Designing an antibody Fv against a bacterial carrier domain-containing protein

The binder covers a mostly helical surface of a bacterial carrier domain-containing protein. This surface takes in the amino terminus and the helix that follows it, an aromatic patch from the middle of the chain, and the carboxyl end.

Target sequence: MYLEIQETLKQFISEELLNTRDTIDGDDNLLIDGMVDSIGMLRLVAFIEESYNLKVPYEDLTIENFGTVTVIADYLQRRQVSKN

Starting antibody Fv: VH: QVQLQQSDAELVKPGASVKISCKASGYTFTFVFIHWVKQKPEQGLEWIGYIILENGQTKYNEKFKGKATLTADKSSSTAYMQLNSLTSEDSAVYFCKMERGGYWGQGTTLTVSS VL: DIVMTQSQKFMSTSLGNRVSVTCKASQNVRIAVAWFQQKPGQSPKTLIYSASNRYSGVPDRFTGSGSGTDFTLTINNVQSEDLAEYFCQQDYKYPLTFGGGTKLEIK

Modelled complex:
């Protein structure tokens, strides 16, 4: 499910946050480059929480967990979203 | 509980086409990826592609473009795979699978016989 | 395409033993590896995702480990029902690719 998570997140970021049909790369920096602002990040977290039926604690909103689509997918797999 | 139910085994002649179904039930997810996998007897597994049930979005292994066509009927939660221009190389067991939860269909055996 | 290699095609063991099935990726796939069990005449059953996480209902005697290129499925306290073929699979890059399988026999 690792790639499925990335495909879903890339589609949401491109279409809903950036308003483009262009795909982003899984290693593109979301936060440092300002690609996604703080409001956009909150919308992304809300999408994740709804799609994968989990809560993201505020302390988990770090560059290490949310800096790229790749690390977000790693984080969600550690939260075991694929288990069910 | 999630269940993937596939259509029955098929025996067909070379040059024909076949359409294999995979009905998903018991899931609560909003985005359901149905993957298709080929297994030849005593050989490895090959990924064919996926379809998303809700919007019909597909991705194919380049090896299977032109051979396989994936479609879906959202109202019945059913994915379909059509295989065209069948040859003996297409004889295999075909599985649908859902990675979320780790579910596999029971498999559909396709035999292409002269 | 990423090649997944299971160098041992056959393994034999005895009830109660510990056995390790190995899988090597042709490039770094981080932890994006799953393991499947397929008993004769049956569909595969997924055991492990993300290298080390068990799906619901998988006995805890099955453990996965590794990252990068080298991955291991370890079966502790082997039971008679563990007679099967075991496959690894990567989901780091499309196309998804599978190892060639390892058949486990129980003496």
């Amino acid at each position: 499910m690792y790639l499925e998570i990335q495909e879903t997140l890339k589609q949401f970021i491109s279409e809903e946050l950036l308003n483009t049909r262009d795909t982003i790369d899984g290693d593109d920096n979301l936060l440092i480059d300002g690609m996604v602002d703080s409001i956009g990040m909150l919308r992304l977290v809300a999408f994740i929480e709804e799609s994968y039926n989990l809560k993201v604690p505020y302390e988990d909103l770090t560059i290490e967990n949310f800096g790229t689509v790749t690390v977000i997918a790693d984080y969600l797999q550690r939260r075991q979203v694929s288990k069910n | 509980q999630v269940q993937l139910q596939q259509s029955d085994a098929e025996l067909v002649k070379p040059g024909a086409s076949v359409k294999i179904s995979c009905k998903a039930s018991g899931y609560t997810f909003t985005f359901v990826f149905i993957h298709w996998v080929k297994q030849k007897p005593e050989q490895g597994l090959e990924w064919i592609g996926y379809i998303i049930l809700e919007n019909g979005q597909t991705k194919y292994n380049e090896k299977f473009k032109g051979k396989a066509t994936l479609t879906a009927d959202k109202s019945s939660s059913t994915a379909y795979m059509q295989l065209n221009s069948l040859t003996s190389e297409d004889s295999a067991v075909y599985f649908c699978k859902m990675e979320r939860g780790g579910y596999w269909g029971q498999g559909t055996t396709l035999t292409v016989s002269s | 395409d990423i090649v997944m290699t299971q160098s041992q095609k056959f393994m034999s063991t005895s009830l109660g033993n510990r056995v390790s099935v190995t899988c090597k990726a042709s490039q770094n796939v981080r932890i994006a590896v799953a393991w499947f069990q397929q008993k004769p005449g049956q569909s595969p059953k997924t055991l492990i995702y993300s290298a080390s996480n068990r799906y619901s209902g998988v006995p805890d005697r099955f453990t996965g480990s590794g990252s990068g290129t080298d991955f291991t499925l370890t079966i502790n306290n082997v039971q008679s029902e563990d007679l099967a073929e075991y496959f690894c699979q990567q989901d780091y890059k499309y196309p998804l690719t599978f190892g060639g399988g390892t058949k486990l026999e129980i003496k």

HC and LC mark the binder's heavy and light chains, and numbering runs sequentially along each chain, without an antibody numbering scheme. All structures here are models, so every effect on binding is a prediction and not a measurement.

1. Is the HC R100P mutant predicted to bind the target more strongly than the starting design? Result: No, it appears to bind far more weakly. HC Arg100, in CDR-H3, lies against target Met1 and Tyr52 and hydrogen bonds to the backbone of target Ser51 and Asn84. With proline, the binder cannot be placed reliably. Proline lacks arginine's reach and hydrogen bond donors, and may also distort the loop.

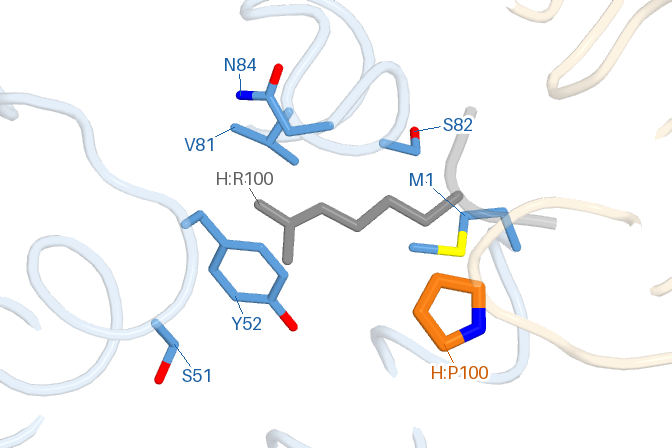
HC R100P, with the old side chain in gray, the new one in orange, and target residues including Met1, Ser51 and Tyr52 in blue. Throughout, dashed lines are the polar contacts of just the one model drawn; the text follows the consensus of the predictions, so the two can differ.

2. What happens to predicted affinity when LC D91E is introduced? Result: It falls sharply. LC Asp91, in CDR-L3, hydrogen bonds to the backbone of target Met1 and Tyr2, whereas the mutant has no dependable binding mode. Glutamate keeps the charge but adds a carbon, which suggests that the fit at the target's amino terminus depends on side-chain length.

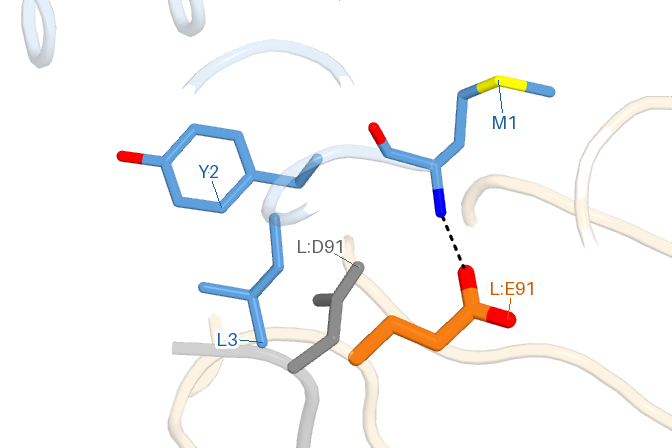
LC D91E beside target Met1, Tyr2 and Leu3.

3. True or false: combining HC E99G, HC R100A and LC A32I is expected to favor binding? Result: False; it is expected to disfavor binding. In CDR-H3, glycine removes a like charge near target Glu4 but also a hydrogen bond to the target's Met1 backbone. Alanine trades the arginine contacts for a backbone hydrogen bond to target Glu4. In CDR-L1, isoleucine rests on target Tyr2 as alanine does. Contacts with the target's carboxyl end also thin out, and no single swap can be blamed.

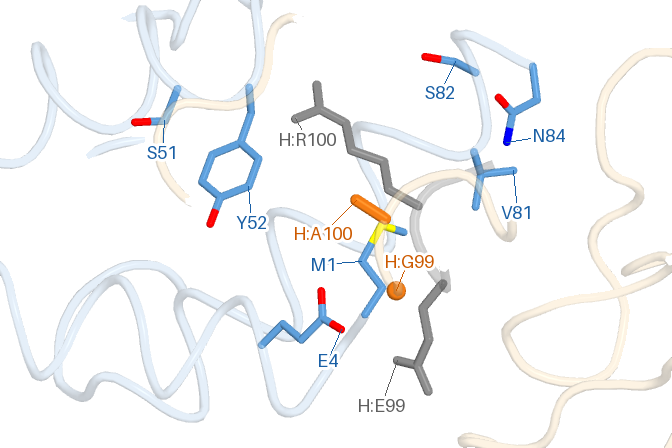
HC R100A and E99G with target residues including Met1, Glu4, Ser51 and Tyr52.

4. Is LC Y94D better, worse or a tie in predicted binding? Result: A tie, so the starting design stays. LC Tyr94, in CDR-L3, leans on target Leu3 and Glu7, while aspartate only grazes Leu3. New contacts may compensate, including those of LC Asp91 and LC Leu96 with that same leucine.

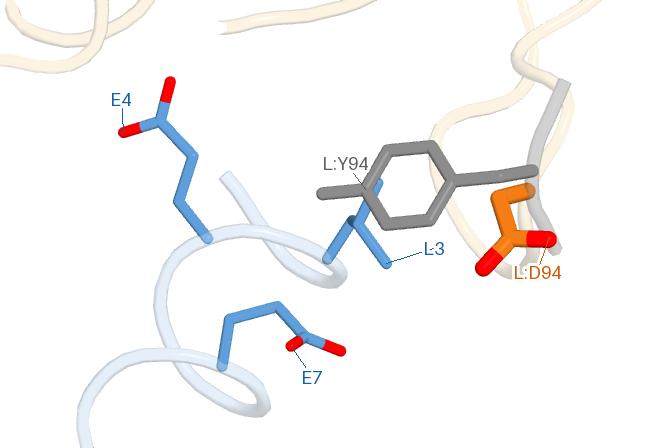
LC Y94D near target Leu3, Glu4 and Glu7.

5. Does LC N53G sacrifice binding strength? Result: No, predicted strength improves, and this becomes the best design so far. In CDR-L2, asparagine only brushes target Gln77 and Gln80, and glycine only brushes target Asn84. The binder shifts, however, bringing HC Thr30 onto target Phe47 and HC Phe31 onto target Gln11 and Phe12, while some contacts at the target's two ends lapse. The benefit probably comes from this repositioning.

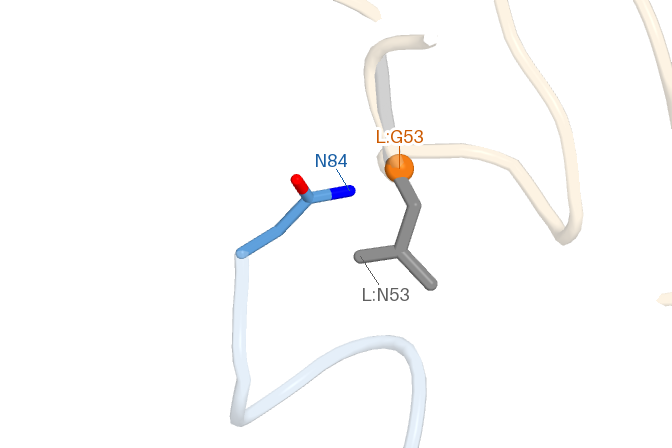
LC N53G near target Asn84, with the old binder laid onto the new pose.

6. Is the HC R100A mutant predicted to bind more strongly than the best design so far? Result: No, it appears to bind more weakly. HC Arg100 now presses against target Glu4 and Tyr52 and hydrogen bonds to the target's Ser51 backbone. Alanine scarcely reaches Glu4, and other HC contacts with target Gln11, Phe12 and Glu15 disappear. The long arginine likely helps seat the heavy chain.

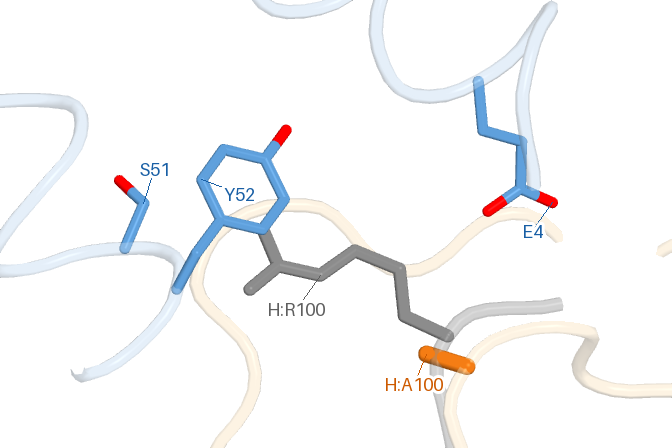
HC R100A with target Glu4, Ser51 and Tyr52.

7. What happens to affinity when HC I52T and LC G53N are introduced together? Result: Predicted affinity falls. In CDR-H2, the smaller, more polar threonine loses isoleucine's packing against target Gln11. The restored LC Asn53 meets target Gln80, but CDR-H1 gives up contacts with target Phe12 and Phe47. Undoing the earlier glycine swap plausibly contributes, while threonine's share is unknown.

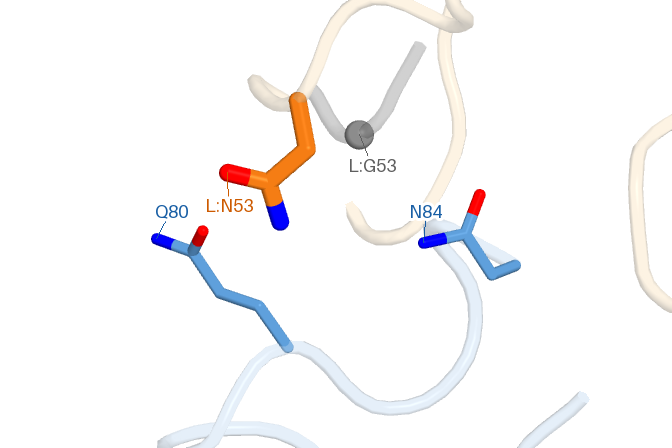
LC G53N beside target Gln80 and Asn84.

8. True or false: HC F33A, LC R30V and LC Y94R together would favor binding? Result: False; they are predicted to disfavor it heavily. Beforehand, HC Phe33 in CDR-H1 covers target Glu4 and Glu7, LC Arg30 in CDR-L1 forms a salt bridge with target Asp74, and LC Tyr94 touches target Leu3. The mutant yields no trustworthy complex. Losing the phenylalanine ring could leave a gap, but its effect is not isolated.

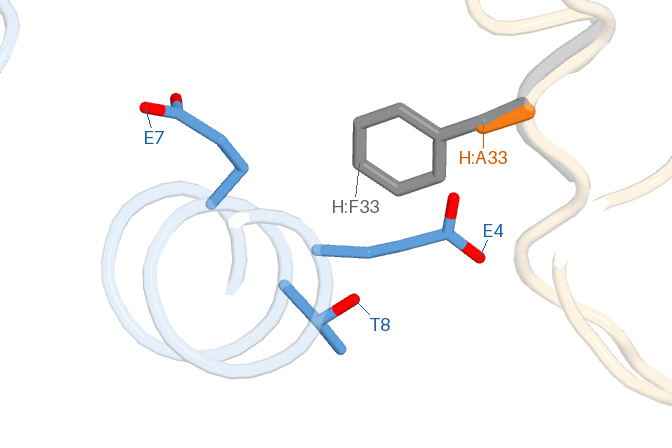
HC F33A with target Glu4, Glu7 and Thr8, the mutant laid onto the earlier design's pose.

9. Better, worse or tie: which describes LC S50T? Result: Worse in predicted binding. LC Ser50, in CDR-L2, both touches and hydrogen bonds to target Gln77. Threonine sits against target Gln77 and Val81 without that bond. Its extra methyl group may turn the hydroxyl away from its partner.

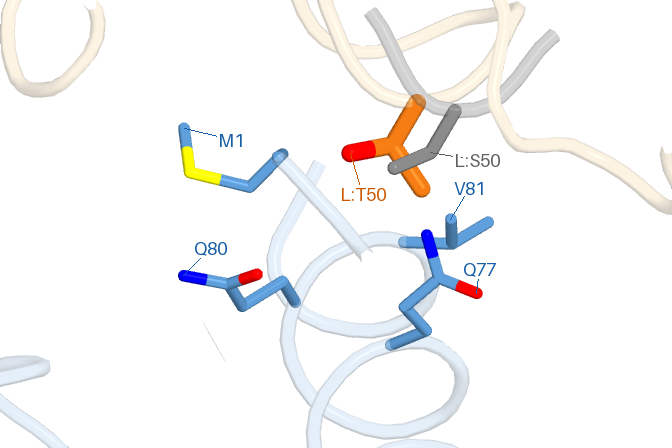
LC S50T among target Met1, Gln77, Gln80 and Val81.

10. Does LC R54S cost binding strength? Result: No, predicted strength is preserved, though the swap is not kept. Arginine and serine alike make only glancing contact with target Asn84, so this CDR-L2 position seems too peripheral for the change in size and charge to matter.

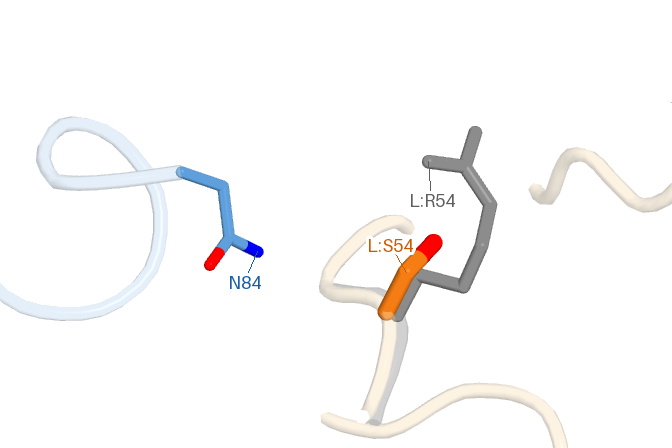
LC R54S near target Asn84.

11. Is the mutant with HC I52M, HC Q57D and LC R30S predicted to bind more strongly? Result: Yes, it appears to, and all three swaps carry forward. In CDR-H2, methionine maintains the packing against target Gln11, while aspartate loses glutamine's hydrogen bond to it. LC Ser30 gives up the salt bridge to target Asp74. Elsewhere, contacts form with target Glu4, Thr8 and Val81, and hydrogen bonds to target Glu15 and Gln77 vanish. These mixed changes do not clearly explain the gain or single out a swap.

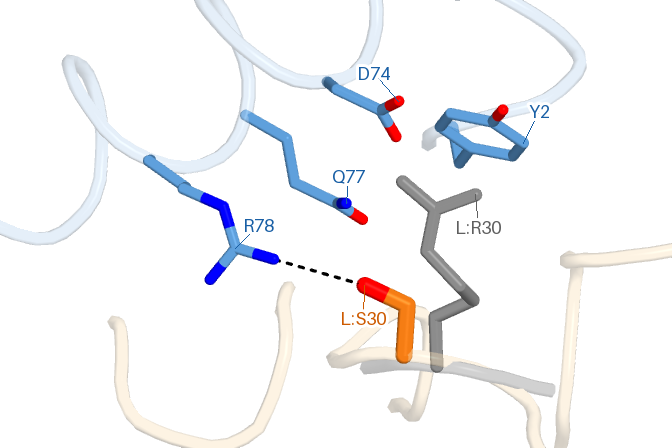
LC R30S with target Tyr2, Asp74, Gln77 and Arg78.

12. What happens to affinity when HC F31Y and LC K93E enter the binder? Result: Predicted affinity rises, giving a new best design so far. In CDR-H1, tyrosine keeps phenylalanine's contacts with target Thr8, Gln11 and Phe47, adds target Phe12, and hydrogen bonds to target Glu15. LC position 93, in CDR-L3, only skims target Leu3 either way. LC Ser50 regains its bond to target Gln77, although HC Glu54 nears the like charge of target Glu15. Tyrosine's ring and hydroxyl seem suited to this partly aromatic, partly polar patch, but neither swap is tested alone.

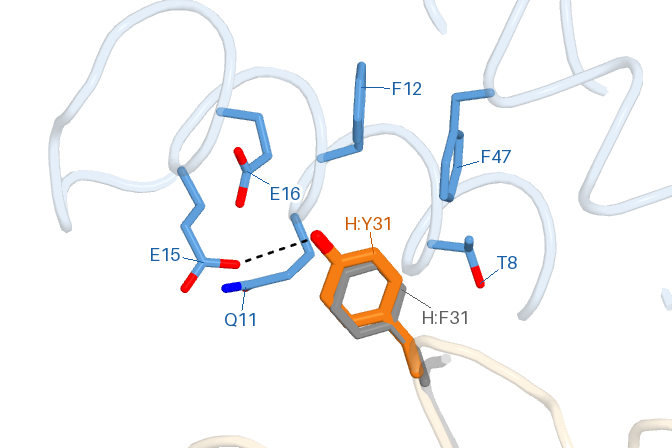
HC F31Y with target residues including Thr8, Gln11, Phe12, Glu15 and Phe47.

13. True or false: relative to the best design so far, HC G101P would favor binding? Result: False; predicted binding is essentially unaffected, and glycine stays. Neither residue at this CDR-H3 position keeps a lasting contact with the target. The hydrogen bonds from HC Tyr31 to target Glu15 and HC His35 to target Glu4 are lost. Possibly in compensation, HC Arg100 reaches target Met1 and HC Glu54 no longer sits close to target Glu15.

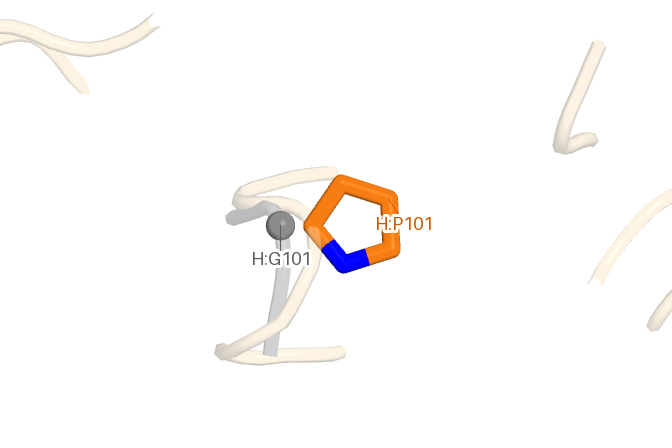
HC G101P, with no target residue close enough to be drawn.

14. Does HC E99H come out better, worse or tied? Result: Worse in modeled binding. Like glutamate, histidine lies against target Glu4, and it adds a hydrogen bond to the target's Met1 backbone. HC Tyr31 loses its bond to target Glu15, but the previous mutant tolerates that loss, so the contacts leave this result unexplained.

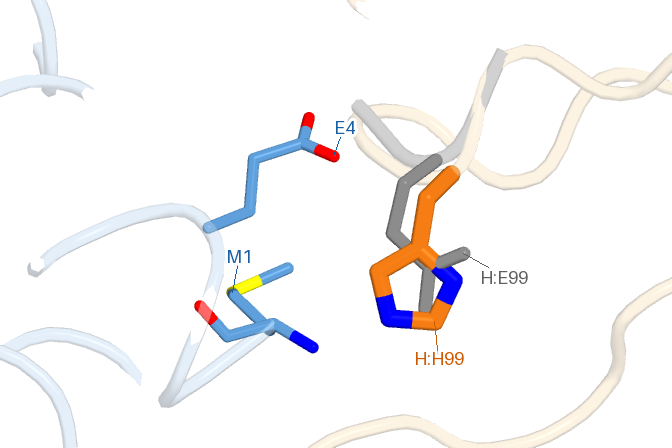
HC E99H beside target Met1 and Glu4.

15. Does pairing HC E99R with LC S30E sacrifice binding strength? Result: Yes, a great deal of predicted strength is lost. HC Glu99 rests against target Glu4, whereas arginine hardly meets it despite the opposite charge. LC Ser30 has no stable partner, and glutamate there brings a like charge near target Asp74. Hydrogen bonds from HC His35 to target Glu4 and LC Tyr94 to target Glu7 also disappear. Poor fit and repulsion may both contribute.

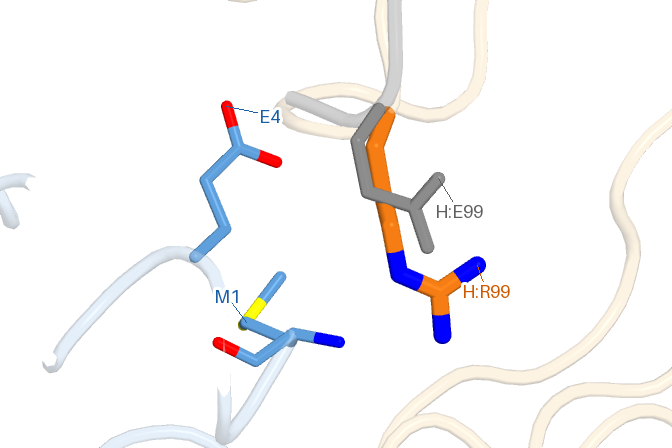
HC E99R beside target Met1 and Glu4.

16. Is the mutant with LC D91E and LC Y92I predicted to bind more strongly? Result: No, it appears to bind much more weakly. LC Asp91 nestles against target Met1 and Tyr2 and hydrogen bonds to the backbone of target Tyr2 and Leu3. Glutamate makes only a bond to the Met1 backbone. Next door, isoleucine retains tyrosine's contact with target Tyr2, while bonds to target Glu4 and Glu7 are lost elsewhere. LC D91E is the likelier cause, given its earlier effect alone.

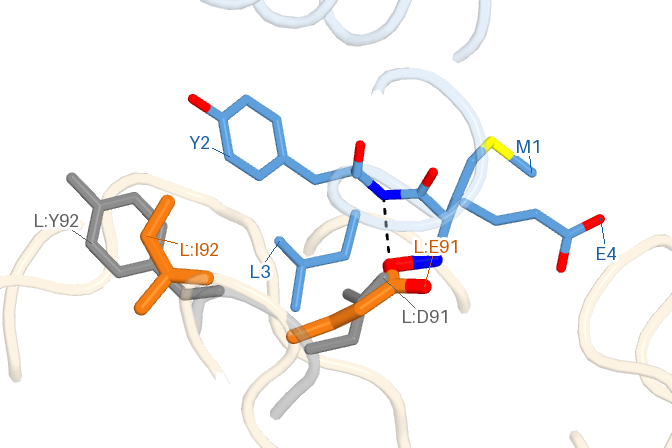
LC D91E and Y92I with target Met1, Tyr2, Leu3 and Glu4.

17. What happens to affinity with LC Y49F? Result: Predicted affinity holds steady, and tyrosine stays. This framework residue touches target Met1 and hydrogen bonds to target Asn84. Phenylalanine keeps the first contact, loses the bond and picks up target Gln80, suggesting that the hydroxyl is dispensable.

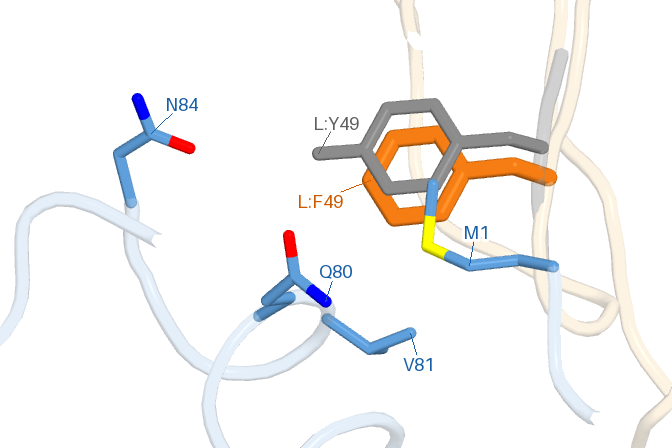
LC Y49F among target Met1, Gln80, Val81 and Asn84.

18. True or false: LC S50P with LC D91Y would favor binding? Result: False; the pair is predicted to disfavor it severely. The swaps replace the serine that bonds to target Gln77 and the aspartate that holds the target's amino terminus, and no credible bound arrangement emerges. Proline has no hydroxyl to offer and tyrosine may be too bulky, but their effects cannot be separated.

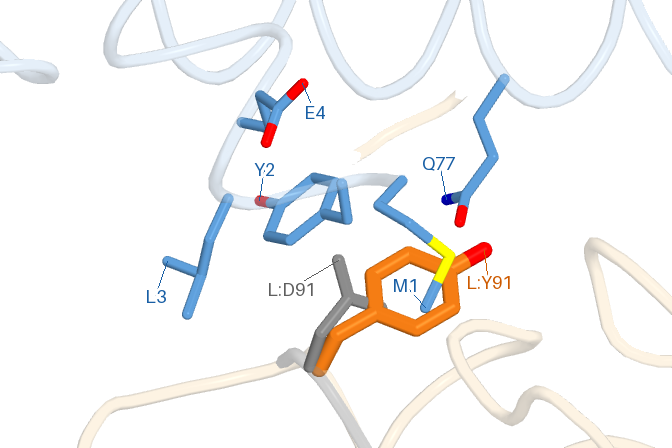
LC D91Y with target residues including Met1, Tyr2 and Leu3, the mutant laid onto the earlier design's pose.

Which design is best overall? Mutant 12, which carries HC F31Y, I52M and Q57D with LC R30S, N53G and K93E. It is predicted to bind far better than the starting design, and its interface is modeled with confidence.

Final sequence: VH: QVQLQQSDAELVKPGASVKISCKASGYTFTYVFIHWVKQKPEQGLEWIGYIMLENGDTKYNEKFKGKATLTADKSSSTAYMQLNSLTSEDSAVYFCKMERGGYWGQGTTLTVSS VL: DIVMTQSQKFMSTSLGNRVSVTCKASQNVSIAVAWFQQKPGQSPKTLIYSASGRYSGVPDRFTGSGSGTDFTLTINNVQSEDLAEYFCQQDYEYPLTFGGGTKLEIK

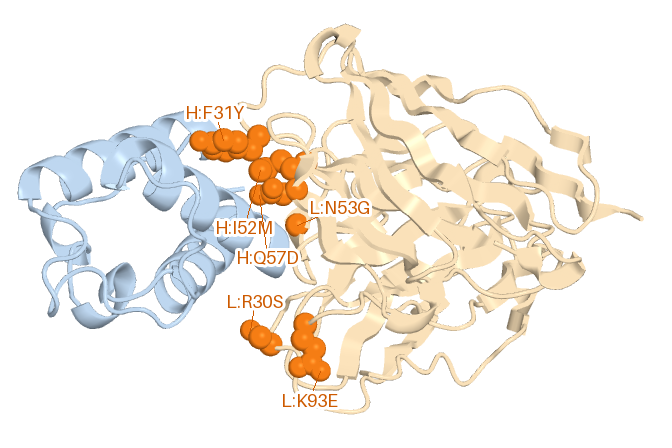
The final complex, with the target in pale blue, the binder in pale orange, and side chains that differ from the start as orange spheres.

What does this target want from a binder? At the target's amino terminus, the predictions favor the short, acidic LC Asp91, accompanied by LC Ala32 and LC Tyr92 against target Tyr2 and an aromatic ring at LC position 49 against target Met1. They favor the long, basic HC Arg100 reaching target Ser51 and Tyr52. Around target Glu4 sit HC Phe33, HC His35 and HC Glu99, the last preferred to histidine despite its like charge.

Farther along that helix, the favored design places the aromatic HC Tyr31 by target Phe12, Glu15 and Phe47, and the hydrophobic HC Met52 on target Gln11, although both arrive alongside other swaps. Near the target's carboxyl end, the predictions favor small residues: LC Ser50 facing target Gln77, and LC Gly53.

They argue against enlarging LC Asp91, shortening HC Arg100, branching LC Ser50 or replacing HC Glu99 on charge grounds alone. Removing the HC Phe33 ring or placing an acid near target Asp74 also looks risky, though that evidence comes only from combined swaps.